Target, a DUF2190 domain-containing protein: MSVSYEGIGQWAATFACGGVREGQVVKVSANGTVSGCEEGDRFCGMALAVSRDGTACTVALGGMVTAAYSGGTEPAAGWINLAADGNGGVAVVSAGGRSCLAVDVDSAARTVTFVL

Starting antibody Fv, numbered sequentially along each chain: VH: QVQLQQSGTELKKPGASVKISCKATGYTKKHYLMEWIKQRPGHGLEWIGEILPHDGDTNYNENFKGKATFTANTSSNTVYMQLSSLTSEDSAVYYCARTRPTTYEAYWGQGTLVTVSA VL: DIVMTQSQKFMSTSVGDRVSVTCKASQNIGNALAWYQEKPGQSPKTLIYSASNRHSGVPDRFTGSASGTDFTLTITNVQSEDLAEYFCQQHYNNPHTFGGGTKLEIK

Computed backbone of the complex, before any changes:
Amino acid sequence: MSVSYEGIGQWAATFACGGVREGQVVKVSANGTVSGCEEGDRFCGMALAVSRDGTACTVALGGMVTAAYSGGTEPAAGWINLAADGNGGVAVVSAGGRSCLAVDVDSAARTVTFVL
Amino acid sequence: QVQLQQSGTELKKPGASVKISCKATGYTKKHYLMEWIKQRPGHGLEWIGEILPHDGDTNYNENFKGKATFTANTSSNTVYMQLSSLTSEDSAVYYCARTRPTTYEAYWGQGTLVTVSA
Amino acid sequence: DIVMTQSQKFMSTSVGDRVSVTCKASQNIGNALAWYQEKPGQSPKTLIYSASNRHSGVPDRFTGSASGTDFTLTITNVQSEDLAEYFCQQHYNNPHTFGGGTKLEIK
């Protein structure tokens, strides 16, 4: 069975940014500013849209998002710890990162849907 | 290439404590796990636990709670394991291993021999 | 605790052969499995991480694979320097347990 999680209950805000791509996890890097993450970073959300000149982005801060995943541990549905993988997606980690409720894992697409 | 340098051989008496250091060089990524492993002849390899130095987060094997304590000095890229209340059961080679937090790819130290005898 | 079983404690082989070292997990661990090589008088070093990824500098004659909870380290074209003990370790759950080891002898 497949379900849709898009658009349900997202909380978003606009930040200044540089070098951020749509669909990547981001972190707060200065007042009112987000940047891409290094491997292992605790991300604050996911970039939903980036302005044409690349200087502002809309970031999902709450609700459900779908991210690409990588790393040595397959995510499972339920409570997992996720950190940035350094490539715009997420990876399961044993320490650090943030606790997230994973609600769907697509192993073929290598994506995980989780609550921010 | 990451290199790990552990402190040297320790000879201790029962009841003492020991602090083993593990310094990472040649790699400057901000996030890594430092894992600690015990090796005794006939007992294989035992995972003691891990520390994430950047955040100070620790995970201990329950069998080593109260025995081992991890600390870190991130400015010198050095982590420490203290073993308390030493007994002959603590005589072993102790390894540190630096792992990537997302893949668990590991780089091993050279080992530190601890000998506990009266 | 997750038990990692290496049922073969000792294996003997010849230069040029193909050998498989096995490791079985007591529960599903996904691909959270590493293989290590410990040569006599040396510290362990990583061969495989994430069940099938070769560590930097490891010859491609070392291959990791998985089927369910059964994990295999395959060494093709065995060389005399492959004389070592081979360990698996899972990183799925605390404690991150090791297999008991497999000593490979080269005739």

All structures and effects described here are unverified predictions from a structural model.

## Design 1

As a result of heavy T103S and light Y92N, predicted affinity holds. Heavy T103, in CDR-H3, rests against target G71, whereas serine, a methyl group smaller, only grazes target E39. Light position 92 brushes target T73 with either side chain. A backbone hydrogen bond from heavy T102 to target G72 disappears, but light N31 and A32 form their own to that glycine, which may compensate. The starting design remains the running best.

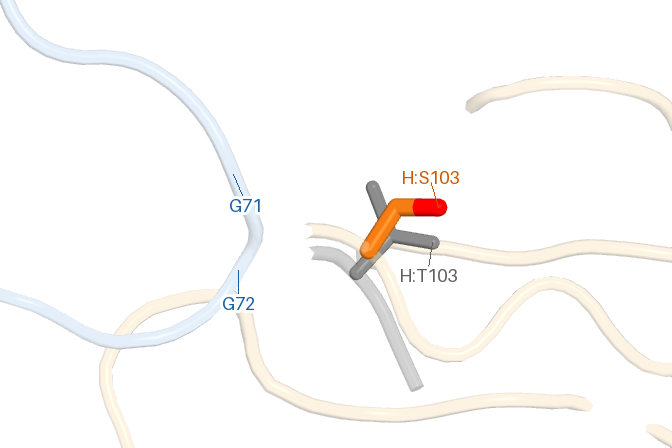
Heavy T103S near target G71 and G72, with the old side chain gray, the new one orange and target residues blue. In every panel, a dashed line is a polar contact in that particular model; a bond that most other predictions lack is treated as absent in the text.

## Design 2

Given heavy R100Q and light S50N, the model would expect essentially unaltered binding. Glutamine lies against target E39 but cannot keep the arginine's salt bridge. Heavy K29 now pairs with that glutamate, perhaps making up the loss. In CDR-L2, asparagine reaches further than serine, turning a faint contact with target G72 into packing and a hydrogen bond to its backbone. Neither mutation is kept.

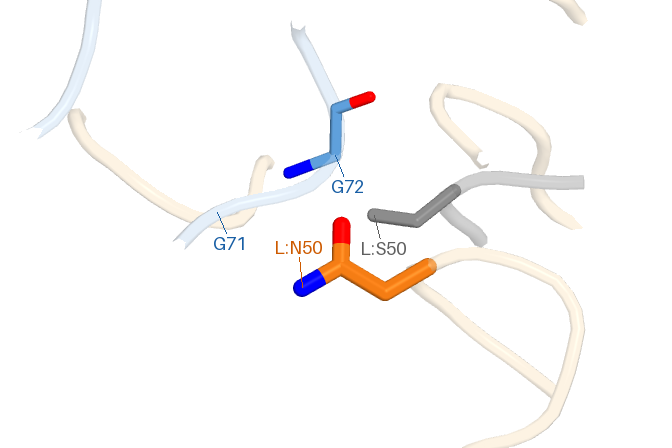
Light S50N beside target G71 and G72.

## Design 3

Heavy L52I with heavy T103L appears, in the model, to impair binding severely. In the running best, L52 of CDR-H2 sits against target A95, and T103 against target G71. The variant cannot be placed reliably, so its contacts are unknown. Isoleucine's earlier branch or leucine's extra bulk could fit poorly against such small residues, but the two effects cannot be separated. Both mutations are dropped.

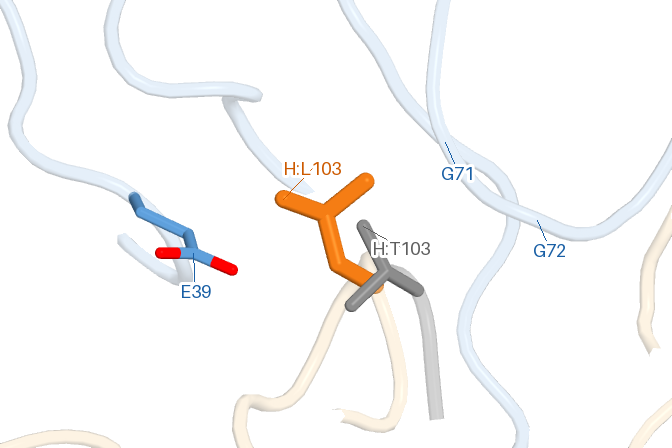
Heavy T103L with target E39, G71 and G72.

## Design 4

If the binder is given heavy D57L and heavy R100N, it is predicted to bind far worse. No dependable complex emerges. Leucine cannot reproduce the hydrogen bond from D57 to the backbone of target G96, and asparagine has no charge to pair with target E39. Design 2 tolerates losing the arginine, which casts some suspicion on D57L, although asparagine is shorter than glutamine and may also contribute. The running best stands.

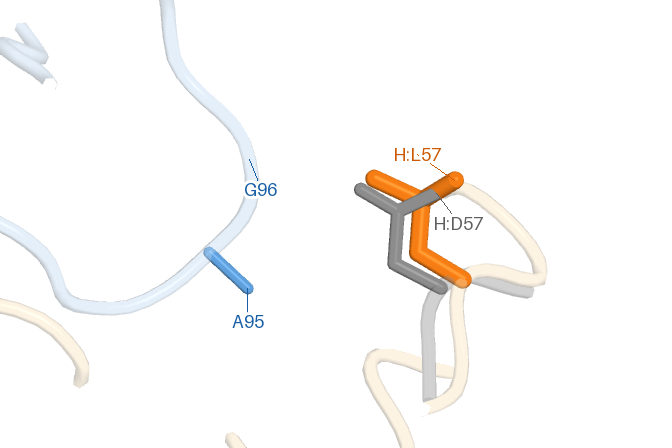
Heavy D57L next to target A95 and G96.

## Design 5

With heavy H31Y and light S50N, computed affinity stays about level. Tyrosine takes over the histidine's role in CDR-H1, lying against target G40 and D41 and hydrogen bonding to D41. Either polar ring seems to suit this spot. Light N50 only skims target G71 and G72 this time, so its hydrogen bond in design 2 looks dependent on context. Light Y92 settles against target T73, but neither mutation is carried forward.

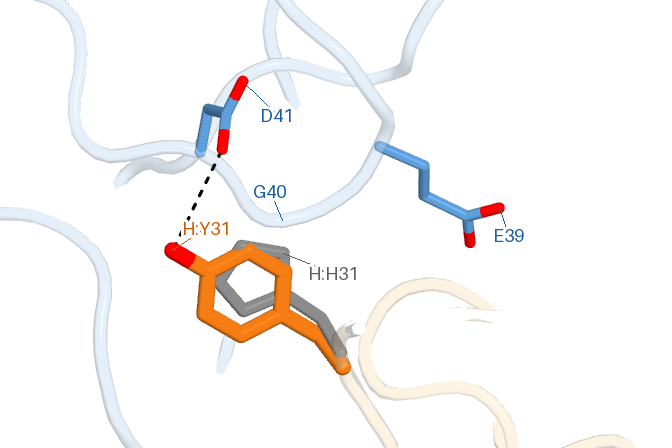
Heavy H31Y alongside target E39, G40 and D41.

## Design 6

Given heavy H31T and heavy R100L, the model would expect greatly diminished binding. It finds no convincing arrangement of the complex. Threonine may be too short to reach target G40 and D41 as histidine does, while leucine offers target E39 neither charge nor a hydrogen bond. Weakening two holds on the same acidic loop is a plausible cause. The pair is discarded.

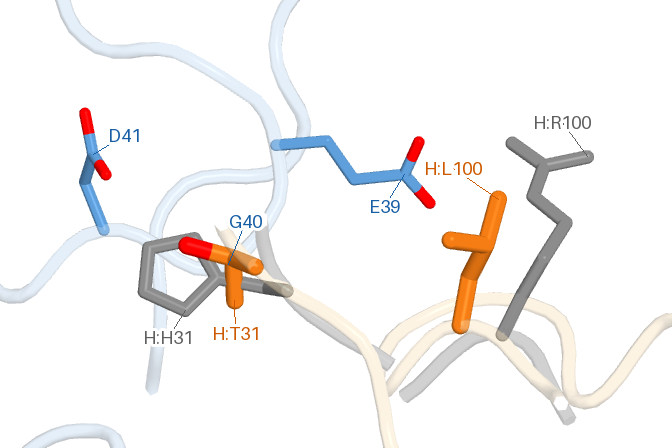
Heavy H31T and R100L with target E39, G40 and D41.

## Design 7

Heavy P101A with heavy Y104L appears to impair predicted binding. Both CDR-H3 positions touch the target only lightly. Alanine keeps the proline's slight contact with target V92 and V93 but loses E39, and leucine grazes target T73 where tyrosine grazes S94. Heavy H31 also stops packing against target D41. Removing both rings may loosen the CDR, though these small contact changes do not establish a cause. The running best is unchanged.

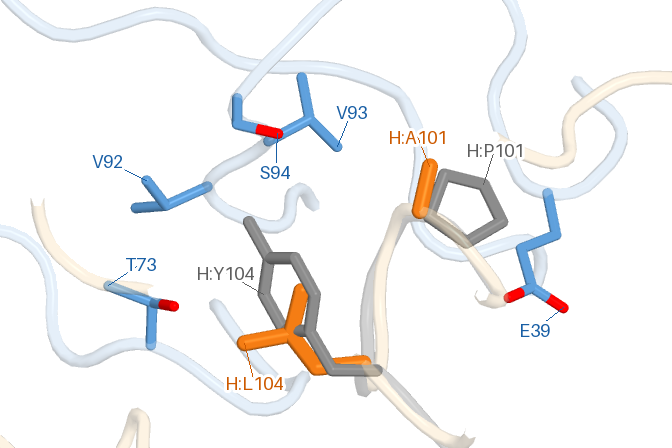
Heavy P101A and Y104L with target E39, T73, V92, V93 and S94.

## Design 8

If the binder is given heavy H54D and light N94L, it will likely bind better, according to the model. Heavy position 54, in CDR-H2, has no stable target contact before or after. In CDR-L3, leucine just reaches target S94, where asparagine makes no lasting contact. Elsewhere, heavy K30 and P101 come to rest on target E38 and E39, respectively, and light A32 gains a backbone hydrogen bond with target G72. The benefit may therefore be indirect. Both mutations enter the new running best.

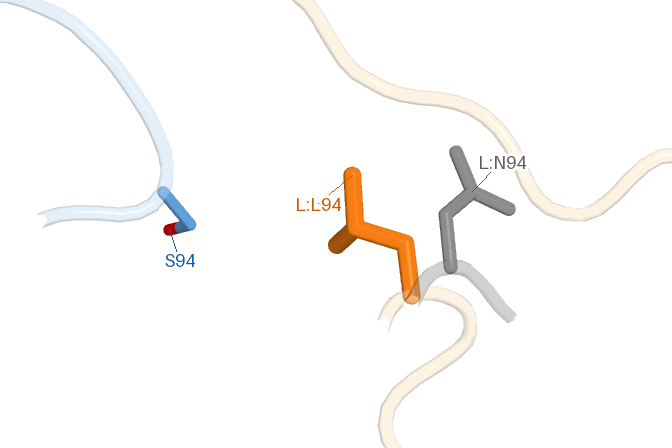
Light N94L near target S94.

## Design 9

As a result of heavy H31S and light A32S, predicted affinity decreases. Heavy S31 merely brushes target E39 and G40, giving up the histidine's packing and its hydrogen bond to target D41. Neighbouring heavy K30 loses its salt bridge to D41 and its contact with target E38, though it also moves away from the like charge of target K27. Light S32 keeps the backbone hydrogen bond with target G72 and adds one through its hydroxyl, apparently too little to compensate. Design 8 remains the running best.

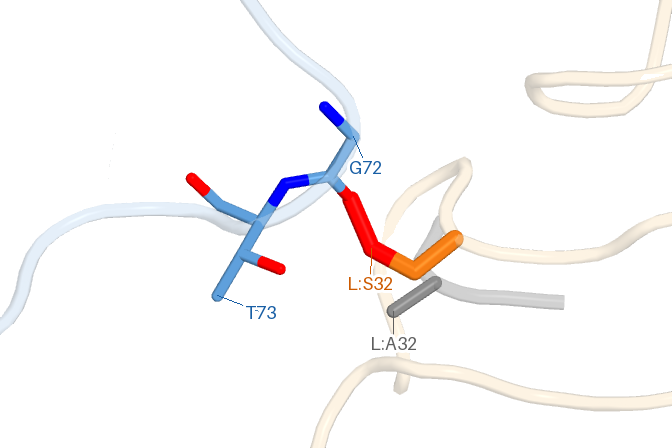
Light A32S beside target G72 and T73.

## Design 10

Given heavy K29R and heavy A106S, the model would expect improved binding. In CDR-H1, the lysine only grazes target E39, whereas arginine forms a salt bridge, plausibly through its longer reach and broad charged tip. Heavy position 106 has no consistent target contact either way. Light H91 gains packing on target G72 and a hydrogen bond to T73, while heavy K30 and P101 lose their packing on target E38 and E39. The salt bridge is an appealing explanation, but K29R is not tested alone. Both mutations join the running best.

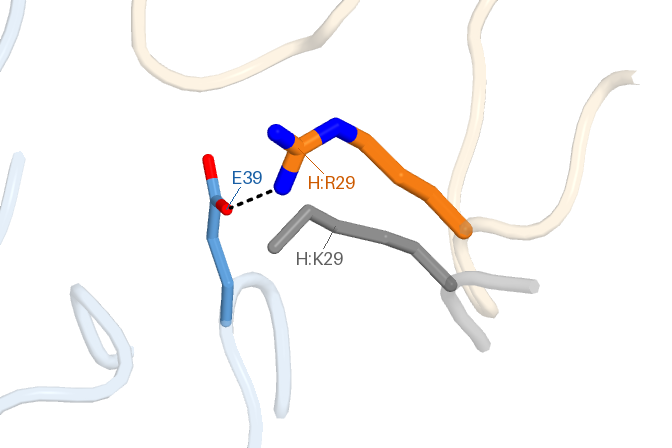
Heavy K29R with target E39.

## Design 11

Heavy E50K with heavy L52Y appears to impair modelled binding sharply. In the running best, these CDR-H2 residues hydrogen bond to target S94 and pack against target A95, respectively. The variant has no trustworthy placement. Lysine reverses the charge and cannot accept a hydrogen bond as glutamate does, while tyrosine may not fit the leucine's space. Neither is retained.

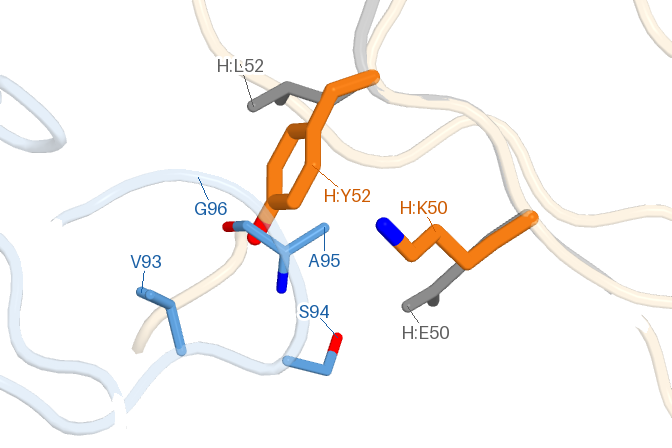
Heavy L52Y and E50K laid onto the earlier design's pose, with target V93, S94, A95 and G96.

## Design 12

If the binder is given heavy L52T and light N31T, it is expected to bind much worse. Threonine loses the leucine's contact with target A95, and heavy E50, D57 and N59 all lose their hydrogen bonds to the target S94–G96 stretch. Light T31 hydrogen bonds to the backbone of target G72, which the asparagine only brushes, and heavy Y104 and light H96 find target S94, but these gains seem insufficient. Together with designs 3 and 11, this suggests that leucine's particular shape seats CDR-H2. Design 10 stays the running best.

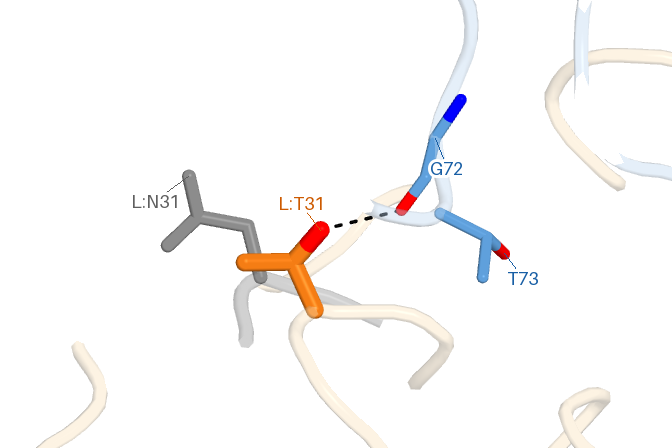
Light N31T near target G72 and T73.

## Design 13

As a result of heavy P101I and light H96F, predicted affinity increases. Where proline only skims target V92 and V93, isoleucine packs against V93, a natural match between nonpolar side chains. In CDR-L3, phenylalanine likewise turns the histidine's glancing contact with target S94 into packing. Light H91 adds a hydrogen bond from its backbone to target T73. A closer fit along target V93 and S94 probably helps, though neither mutation can be credited alone. Both are carried into the new running best.

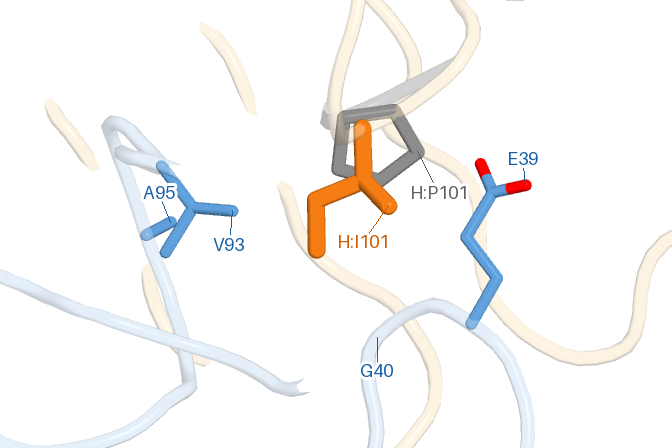
Heavy P101I with target E39, G40, V93 and A95.

## Design 14

Given heavy L33D and heavy T103R, the model would expect strongly diminished binding. It cannot settle on a bound structure. In the running best, L33 of CDR-H1 lightly touches target S94 and A95, and T103 does the same at target G71 and G72. Neither patch offers an opposite charge, so aspartate could be costly to bury, and arginine may also be too large. Both mutations are dropped.

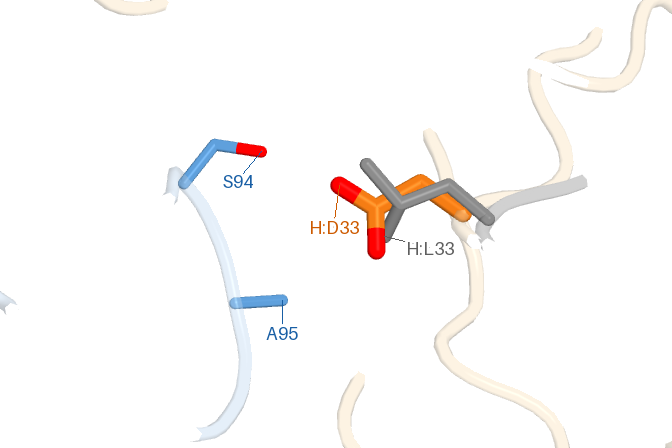
Heavy L33D laid onto the earlier design's pose, with target S94 and A95.

## The best design

Design 13 is the best overall, with a confidently modelled interface and far better predicted binding than the start. It carries heavy K29R, H54D, P101I and A106S, and light N94L and H96F.

Final sequence: VH: QVQLQQSGTELKKPGASVKISCKATGYTRKHYLMEWIKQRPGHGLEWIGEILPDDGDTNYNENFKGKATFTANTSSNTVYMQLSSLTSEDSAVYYCARTRITTYESYWGQGTLVTVSA VL: DIVMTQSQKFMSTSVGDRVSVTCKASQNIGNALAWYQEKPGQSPKTLIYSASNRHSGVPDRFTGSASGTDFTLTITNVQSEDLAEYFCQQHYNLPFTFGGGTKLEIK

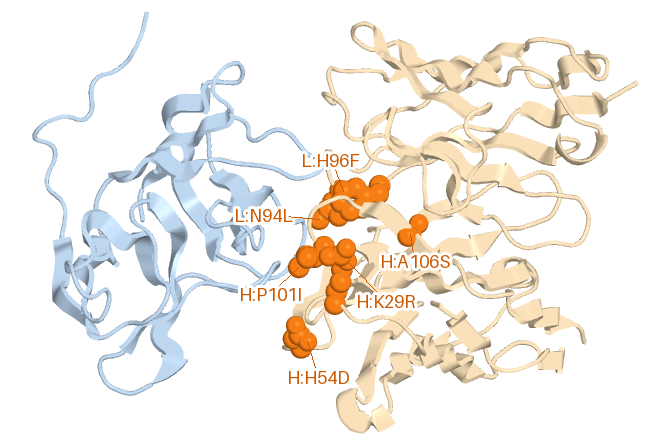
The whole final complex, with the target pale blue, the binder pale orange and side chains that differ from the start as orange spheres.

## What the predictions favor

At the target's acidic E39–D41 loop, the predictions favor positive charges and hydrogen bond donors. Heavy R29 and R100 pair with E39, heavy T102 hydrogen bonds to it, and heavy K30 pairs with D41. Heavy position 31 suits histidine or tyrosine, and glutamine can be tolerated at heavy 100.

Along target V93–G96, they favor nonpolar packing from heavy I101, heavy L52 and light F96, flanked by hydrogen bonds from heavy E50, D57 and N59. At target G71–T73, they favor close contact and hydrogen bonds from heavy T102 and light H91, with a small residue at heavy 103.

Because mutations come in pairs, the cautions are inferences. The predictions argue against replacing heavy L52, shrinking heavy H31, enlarging heavy T103, putting a charge at heavy 33, or removing the hydrogen bond acceptors at heavy 50 and 57.